The target is the oxidoreductase FAD/NAD(P)-binding:oxidoreductase FAD-binding region protein of Pseudomonas syringae, or possibly one domain of it.

Target sequence: MDRFVDGRDLWLLSTGTGVAPFLSILQDFEVWEKFERVILVYSVRESRELAYQQLIAELMQREYLAEYADKFLFLATVTREQHPGALNGRITQLIENGELERAAGIALTPEHSRVMLCGNPQMIDDTRAILKQREMRLSLSRKPGQVAVETYW

Starting nanobody, numbered sequentially: QVQLVETGGGLVQAGGSLRLSCAASGNIFSINYAGWYRQAPGKQRELVAAILGISLIVYADSVQGRFTISRDNAKNAVYLQMNSLTPEDTAVYFCNANITTREDPYDLRRYWGQGTQVTVSS

Predicted starting complex, target first:
């Protein structure tokens, strides 16, 4: 995780299949050693699209990751319908209305928060704009910041 | 002051059932992680079951299908229903939770209970 200035909390914000690169990150011991909390947010349009929940559960119950389980928070959100056990709304809406932070119990701040984005280009653009309003800047190859984009979709 | 207190342990015959409860006391705002761990004599503490965030649930392979973790947010309580118990399940069971208080609703902290003994006789 060389892409960031030092931080406390890692937020992995994803839509649809954009969650898949983050599953590789969760298998890397470095992420669990560098951060006190890892929050995976998985946004889909409809409940039937929550294809990765079982894989995430299987990953986190593996013996070598089980000692980090209490550092991990998983939040699902479904934008087009209510779903028990998930938030309702787009990631940008949930940041703006405070529901994402309330559900996590963790504030999004430039001091503590490091954010990776992967998925729908509109989500990435809109979320970057909201985070920039909170003084969280995009990490560049020679200038680490608070926000990074993954382009695997 | 947040405290976690486990109840529901005891002695049970193999094949039997127990239900563990973990109650959080204090000025609780939210519980965002809740897990049950166990430690048998001479062994390291191991994860038994956890609720990760709102609803994602994980189980150790040895308890899959026999144990069920749940929670009651109104009571600030976490439960472990243990069915089809075997002597291999004998251990001290600990509750672990990540909690915010109303004083600091964005300062998530880890808490451990003191444990409750479960003994399964053959």

All structures and mutation effects here come from computational predictions, not experiments.

## Round 1: N32H+Y106F

The binder bearing N32H+Y106F is predicted to stick to the target better than the starting nanobody. In CDR1, Asn32 hydrogen-bonds to the backbone of target Ala103 and Ala104. Histidine keeps the Ala103 bond and lays its ring against Ala103, Ala104 and Gly105. In CDR3, Phe106 retains the tyrosine's contacts with target Glu101 and Ala107 but loses Ile106.

The histidine's extra packing may help, though neither mutation is tested alone here. The pair becomes the baseline, the design that further mutations build on.

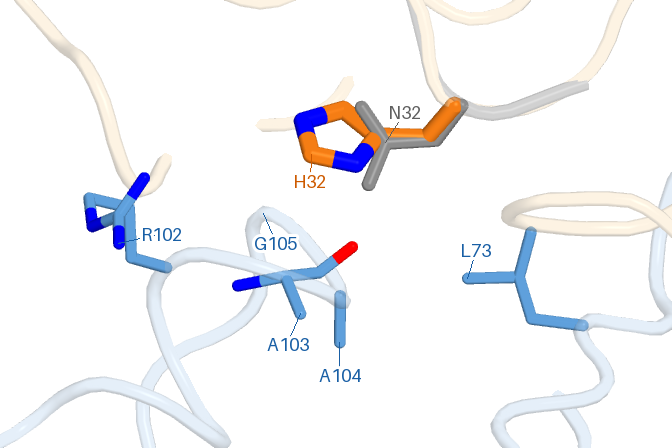
N32H beside target Ala103, Ala104 and Gly105, with the old side chain in gray, the new one in orange and target residues in blue. Only one of the repeated predictions is pictured each time, with dashes for its possible hydrogen bonds; only those that persist from model to model count as bonds in the text.

## Round 2: G53F+R110H

G53F+R110H leaves the nanobody a far weaker binder in the prediction. Binder Gly53, in CDR2, only grazes target Leu73 and Phe74, whereas phenylalanine presses against Phe74 and Leu75. Next door, binder Ile54 loses target Leu75 and Leu87. In CDR3, His110 still touches target Asp70 but lacks the arginine's salt bridge.

Crowding in CDR2, the lost charge pair or both could be responsible, and both mutations are dropped.

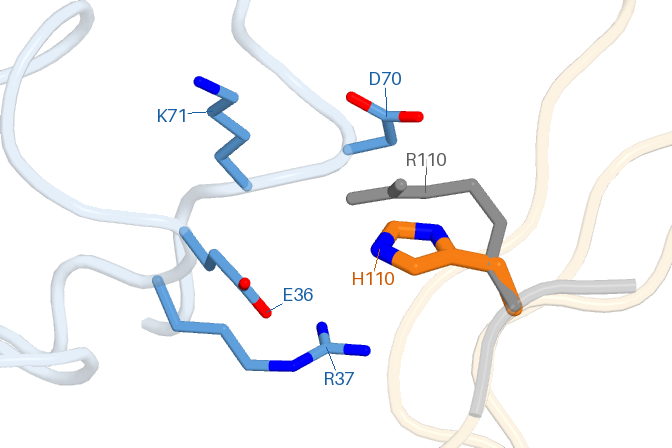
R110H with target Glu36, Arg37, Asp70 and Lys71.

## Round 3: H32F+F106L

Versus the baseline, the H32F+F106L variant is predicted to be the weaker binder. Binder Phe32 covers the same stretch as histidine, target Ala103 to Gly105, but its ring cannot hydrogen-bond to the Ala103 backbone. Binder Leu106 keeps target Glu101 and Ala107 and adds Gly105.

The missing hydrogen bond is a plausible cause, although the leucine cannot be ruled out. The baseline stands.

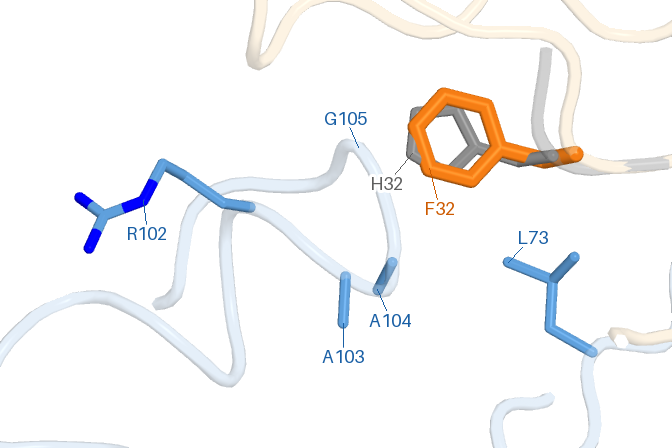
H32F alongside target Arg102 through Gly105.

## Round 4: V58I

With V58I, the binder is expected to hold the target better than the baseline does. Val58 in CDR2 rests against Ala57 and Gln61 on a target helix. Isoleucine, one carbon larger, keeps both and also reaches target Met60, probably filling this hydrophobic spot more completely. V58I joins the baseline.

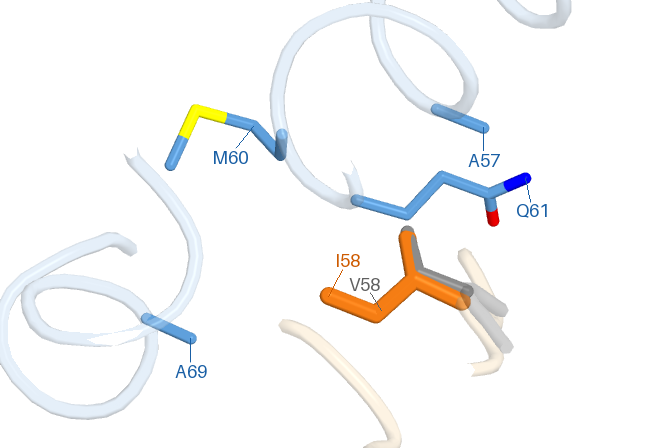
V58I facing target Ala57, Met60 and Gln61.

## Round 5: Y33V+Y59Q

Y33V+Y59Q leaves predicted binding about where it was. In CDR1, Tyr33 lies against target Ala69 and Asp70, while valine touches Leu73 instead. In CDR2, residue 59 bonds to target Gln61 through its own backbone, which glutamine does just as tyrosine did.

Elsewhere, binder Leu108 gains some packing while Leu52 and Leu56 lose some, so the changes may cancel. Neither mutation is kept.

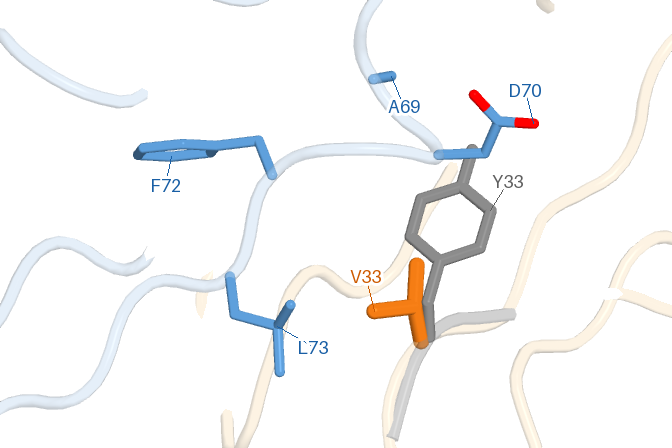
Y33V near target Ala69, Asp70, Phe72 and Leu73.

## Round 6: G53S

Compared with the baseline, the G53S variant is modelled as a much weaker binder. The serine makes only glancing contact with target Phe74. Binder Ile54 loses target Leu75, and binder His32 loses its packing against target Ala103 and Gly105. New contacts from binder Ser55 and Leu108 do not compensate.

Both replacements for Gly53 disturb Ile54, suggesting that the loop needs glycine's tiny size or backbone freedom. Glycine stays.

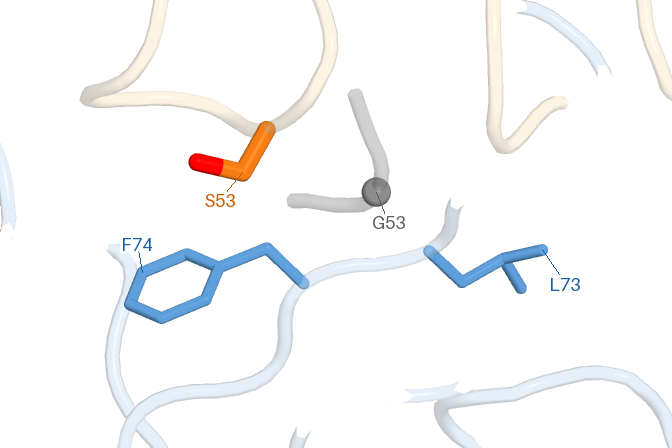
G53S next to target Leu73 and Phe74.

## Round 7: F106V

The binder carrying F106V is predicted to stick about as well as the baseline. In the current baseline model, binder Phe106 touches target Glu101, Arg102, Ile106 and Ala107. Valine keeps all but Arg102, which binder Phe29 picks up. An aromatic ring seems optional here, but with nothing gained, Phe106 remains.

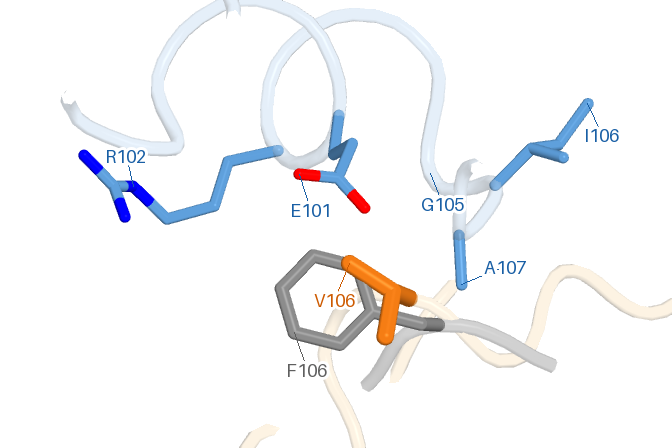
F106V among target Glu101, Arg102, Ile106 and Ala107.

## Round 8: T100F

T100F makes the nanobody a far weaker binder in the model. Thr100 in CDR3 sits against target Gly105, and phenylalanine finds no additional partner. Meanwhile, binder His32 loses that same glycine, and binder Asn98 loses its hydrogen bond to target Arg37. The bulky ring probably pushes its neighbours out of position, and the mutation is discarded.

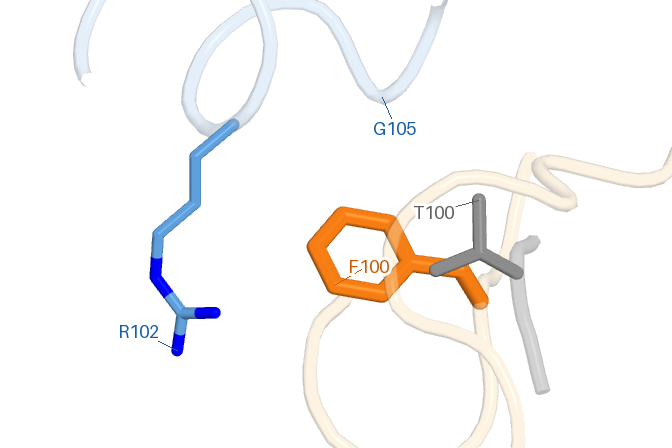
T100F with target Arg102 and Gly105.

## Round 9: Y33S

Against the baseline, the Y33S variant is predicted to be the stronger binder. Serine gives up the tyrosine's contacts with target Ala69 and Asp70 and merely brushes Leu73. Some packing is lost elsewhere too, but backbone-to-backbone hydrogen bonds appear between binder Leu52 and target Phe74, and between binder Leu108 and target Gly105.

A very small side chain may let the main chains settle together; the valine variant gained neither bond. Y33S enters the baseline.

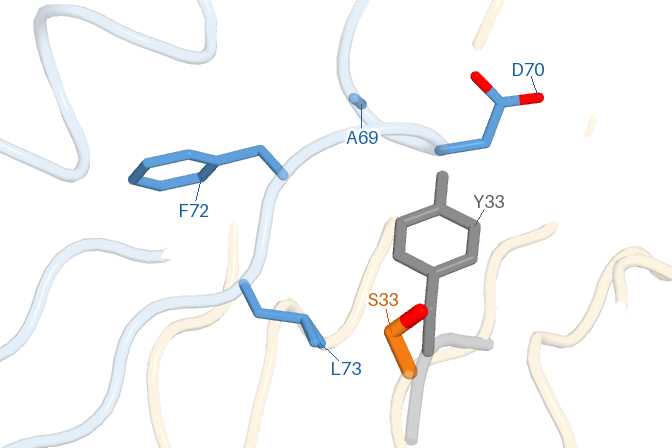
Y33S near target Ala69, Asp70, Phe72 and Leu73.

## Round 10: Y59Q

The binder with Y59Q alone is expected to hold on about as well as the baseline. Its backbone hydrogen bond to target Gln61 survives, as in round 5, which probably explains why the side chain matters so little. Tyr59 is retained.

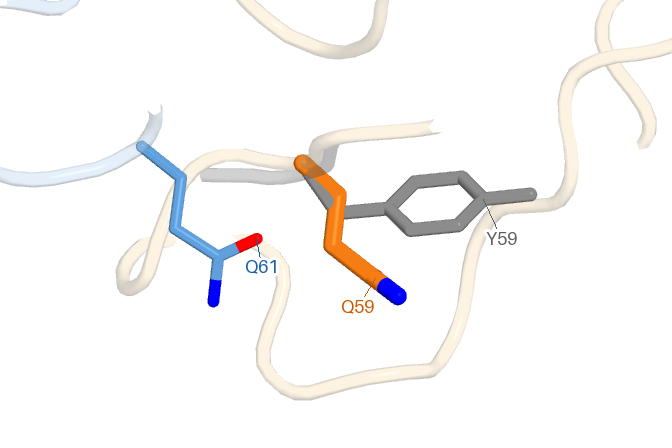
Y59Q beside target Gln61.

## Round 11: S33T+F106Y

S33T+F106Y yields a roughly equal binder in the prediction. Binder Thr33, with its extra methyl group, makes fuller contact with target Leu73. Binder Tyr106 keeps target Glu101 and Ala107 and adds Arg102. These conservative swaps seem tolerated together, but the added contact brings no clear benefit, so the baseline is unchanged.

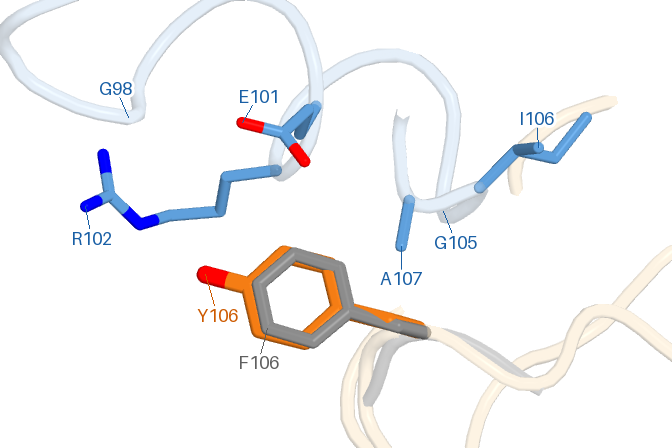
F106Y with target Glu101, Arg102 and Ala107.

## Round 12: F29L+I58V

Next to the baseline, the F29L+I58V variant is computed to be about as good a binder. In CDR1, Phe29 leans on target Arg102, while leucine finds no consistent partner. Returning binder residue 58 to valine gives up target Met60, and binder Phe106 gains target Ile106.

Given round 4, a decline would be unsurprising, and the contacts do not clearly explain its absence. Phe29 and Ile58 stay.

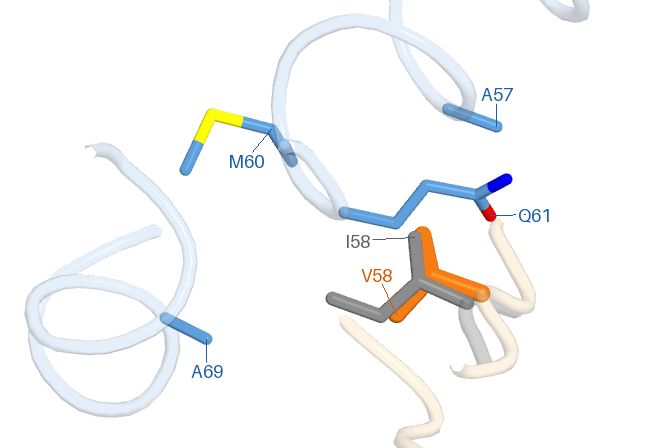
I58V facing target Ala57, Met60 and Gln61.

## Round 13: S55G

The binder bearing S55G is predicted to stick about as well as the baseline. Ser55 in CDR2 touches target Gly85 and hydrogen-bonds to its backbone. Glycine instead uses its own backbone to bond with target Gly85 and Gln53, while binder Ile54 gains main-chain bonds to target Phe74 and Ala76. The loop apparently finds a different but equivalent fit, and Ser55 is kept.

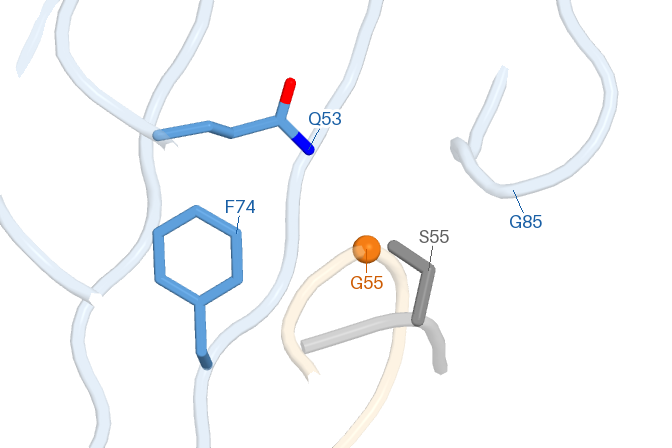
S55G among target Gln53, Phe74 and Gly85.

## Round 14: N96F+D107I

N96F+D107I leaves modelled binding essentially unchanged. In CDR3, Phe96 rests on target Asp70, which asparagine scarcely reached, while residue 107 only skims target Gly105 in either form. Binder Tyr37 gains hydrogen bonds to the target backbone at Ala66, Glu67 and Ala69, but binder Leu56 loses target Gln53. The new contacts give no net advantage, and neither mutation is adopted.

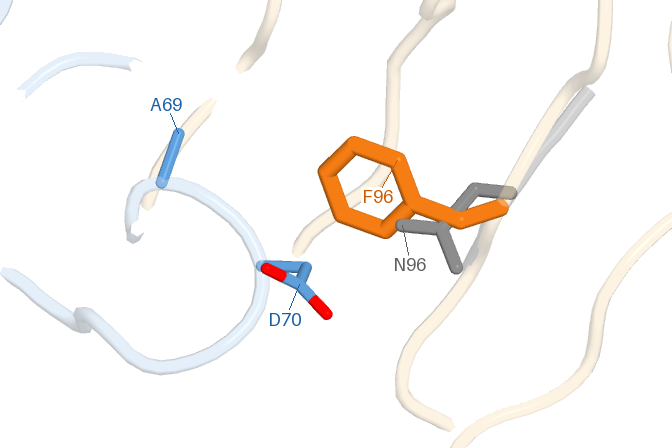
N96F beside target Ala69 and Asp70.

## Round 15: Y59R+R109D

Versus the baseline, the Y59R+R109D variant is expected to bind about equally well. Binder Arg59 preserves the backbone bond to target Gln61. In CDR3, residue 109 hardly meets target Arg37 with either charge, so the aspartate forms no salt bridge. Binder Leu108 loses its backbone bond to that arginine without an evident net cost. The baseline stands.

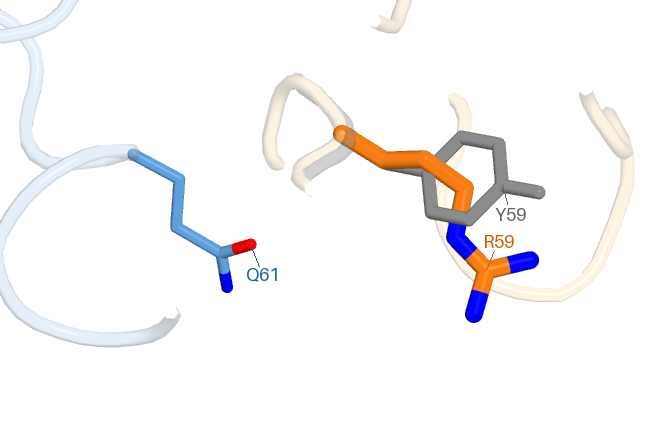
Y59R beside target Gln61.

## What this target wants

The best design carries N32H+Y33S+V58I+Y106F. It is predicted to bind far better than the starting nanobody, with a confidently modelled interface.

Final sequence: QVQLVETGGGLVQAGGSLRLSCAASGNIFSIHSAGWYRQAPGKQRELVAAILGISLIIYADSVQGRFTISRDNAKNAVYLQMNSLTPEDTAVYFCNANITTREDPFDLRRYWGQGTQVTVSS

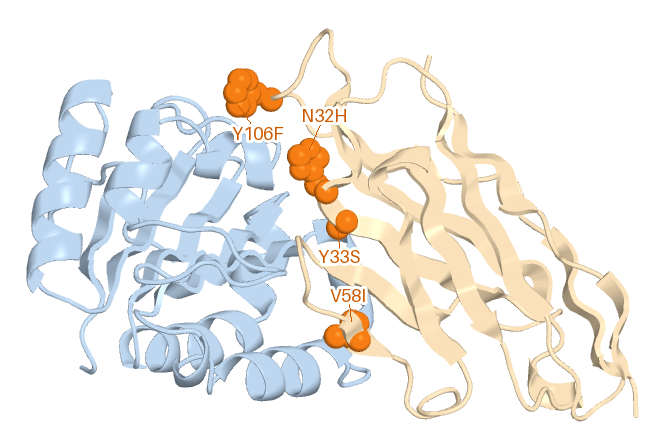
The final complex, with the target in pale blue, the binder in pale orange and side chains that differ from the start as orange spheres.

The predictions favor a hydrophobic CDR2. Binder Leu52, Ile54 and Leu56 cover target Phe72, Phe74, Leu75 and Leu87, while binder Ile58 reaches target Met60, though valine suffices in one pairing. Around this patch, binder Asn98 hydrogen-bonds to target Arg37, binder Leu108 lies against target Arg37 and Ile106, and binder Arg110 forms a salt bridge with target Asp70.

In CDR1, the favored combination is a small residue such as serine at 33 and, less certainly, a histidine at 32 that can both pack against and hydrogen-bond to the target backbone. Binder position 106 accepts phenylalanine, tyrosine or valine, and position 59, which binds through its backbone, tolerates quite different side chains.

The predictions argue most strongly against replacing binder Gly53 or putting a bulky ring at Thr100. Removing the His32 hydrogen bond or the Arg110 salt bridge also looks risky, although each was tested only alongside another mutation.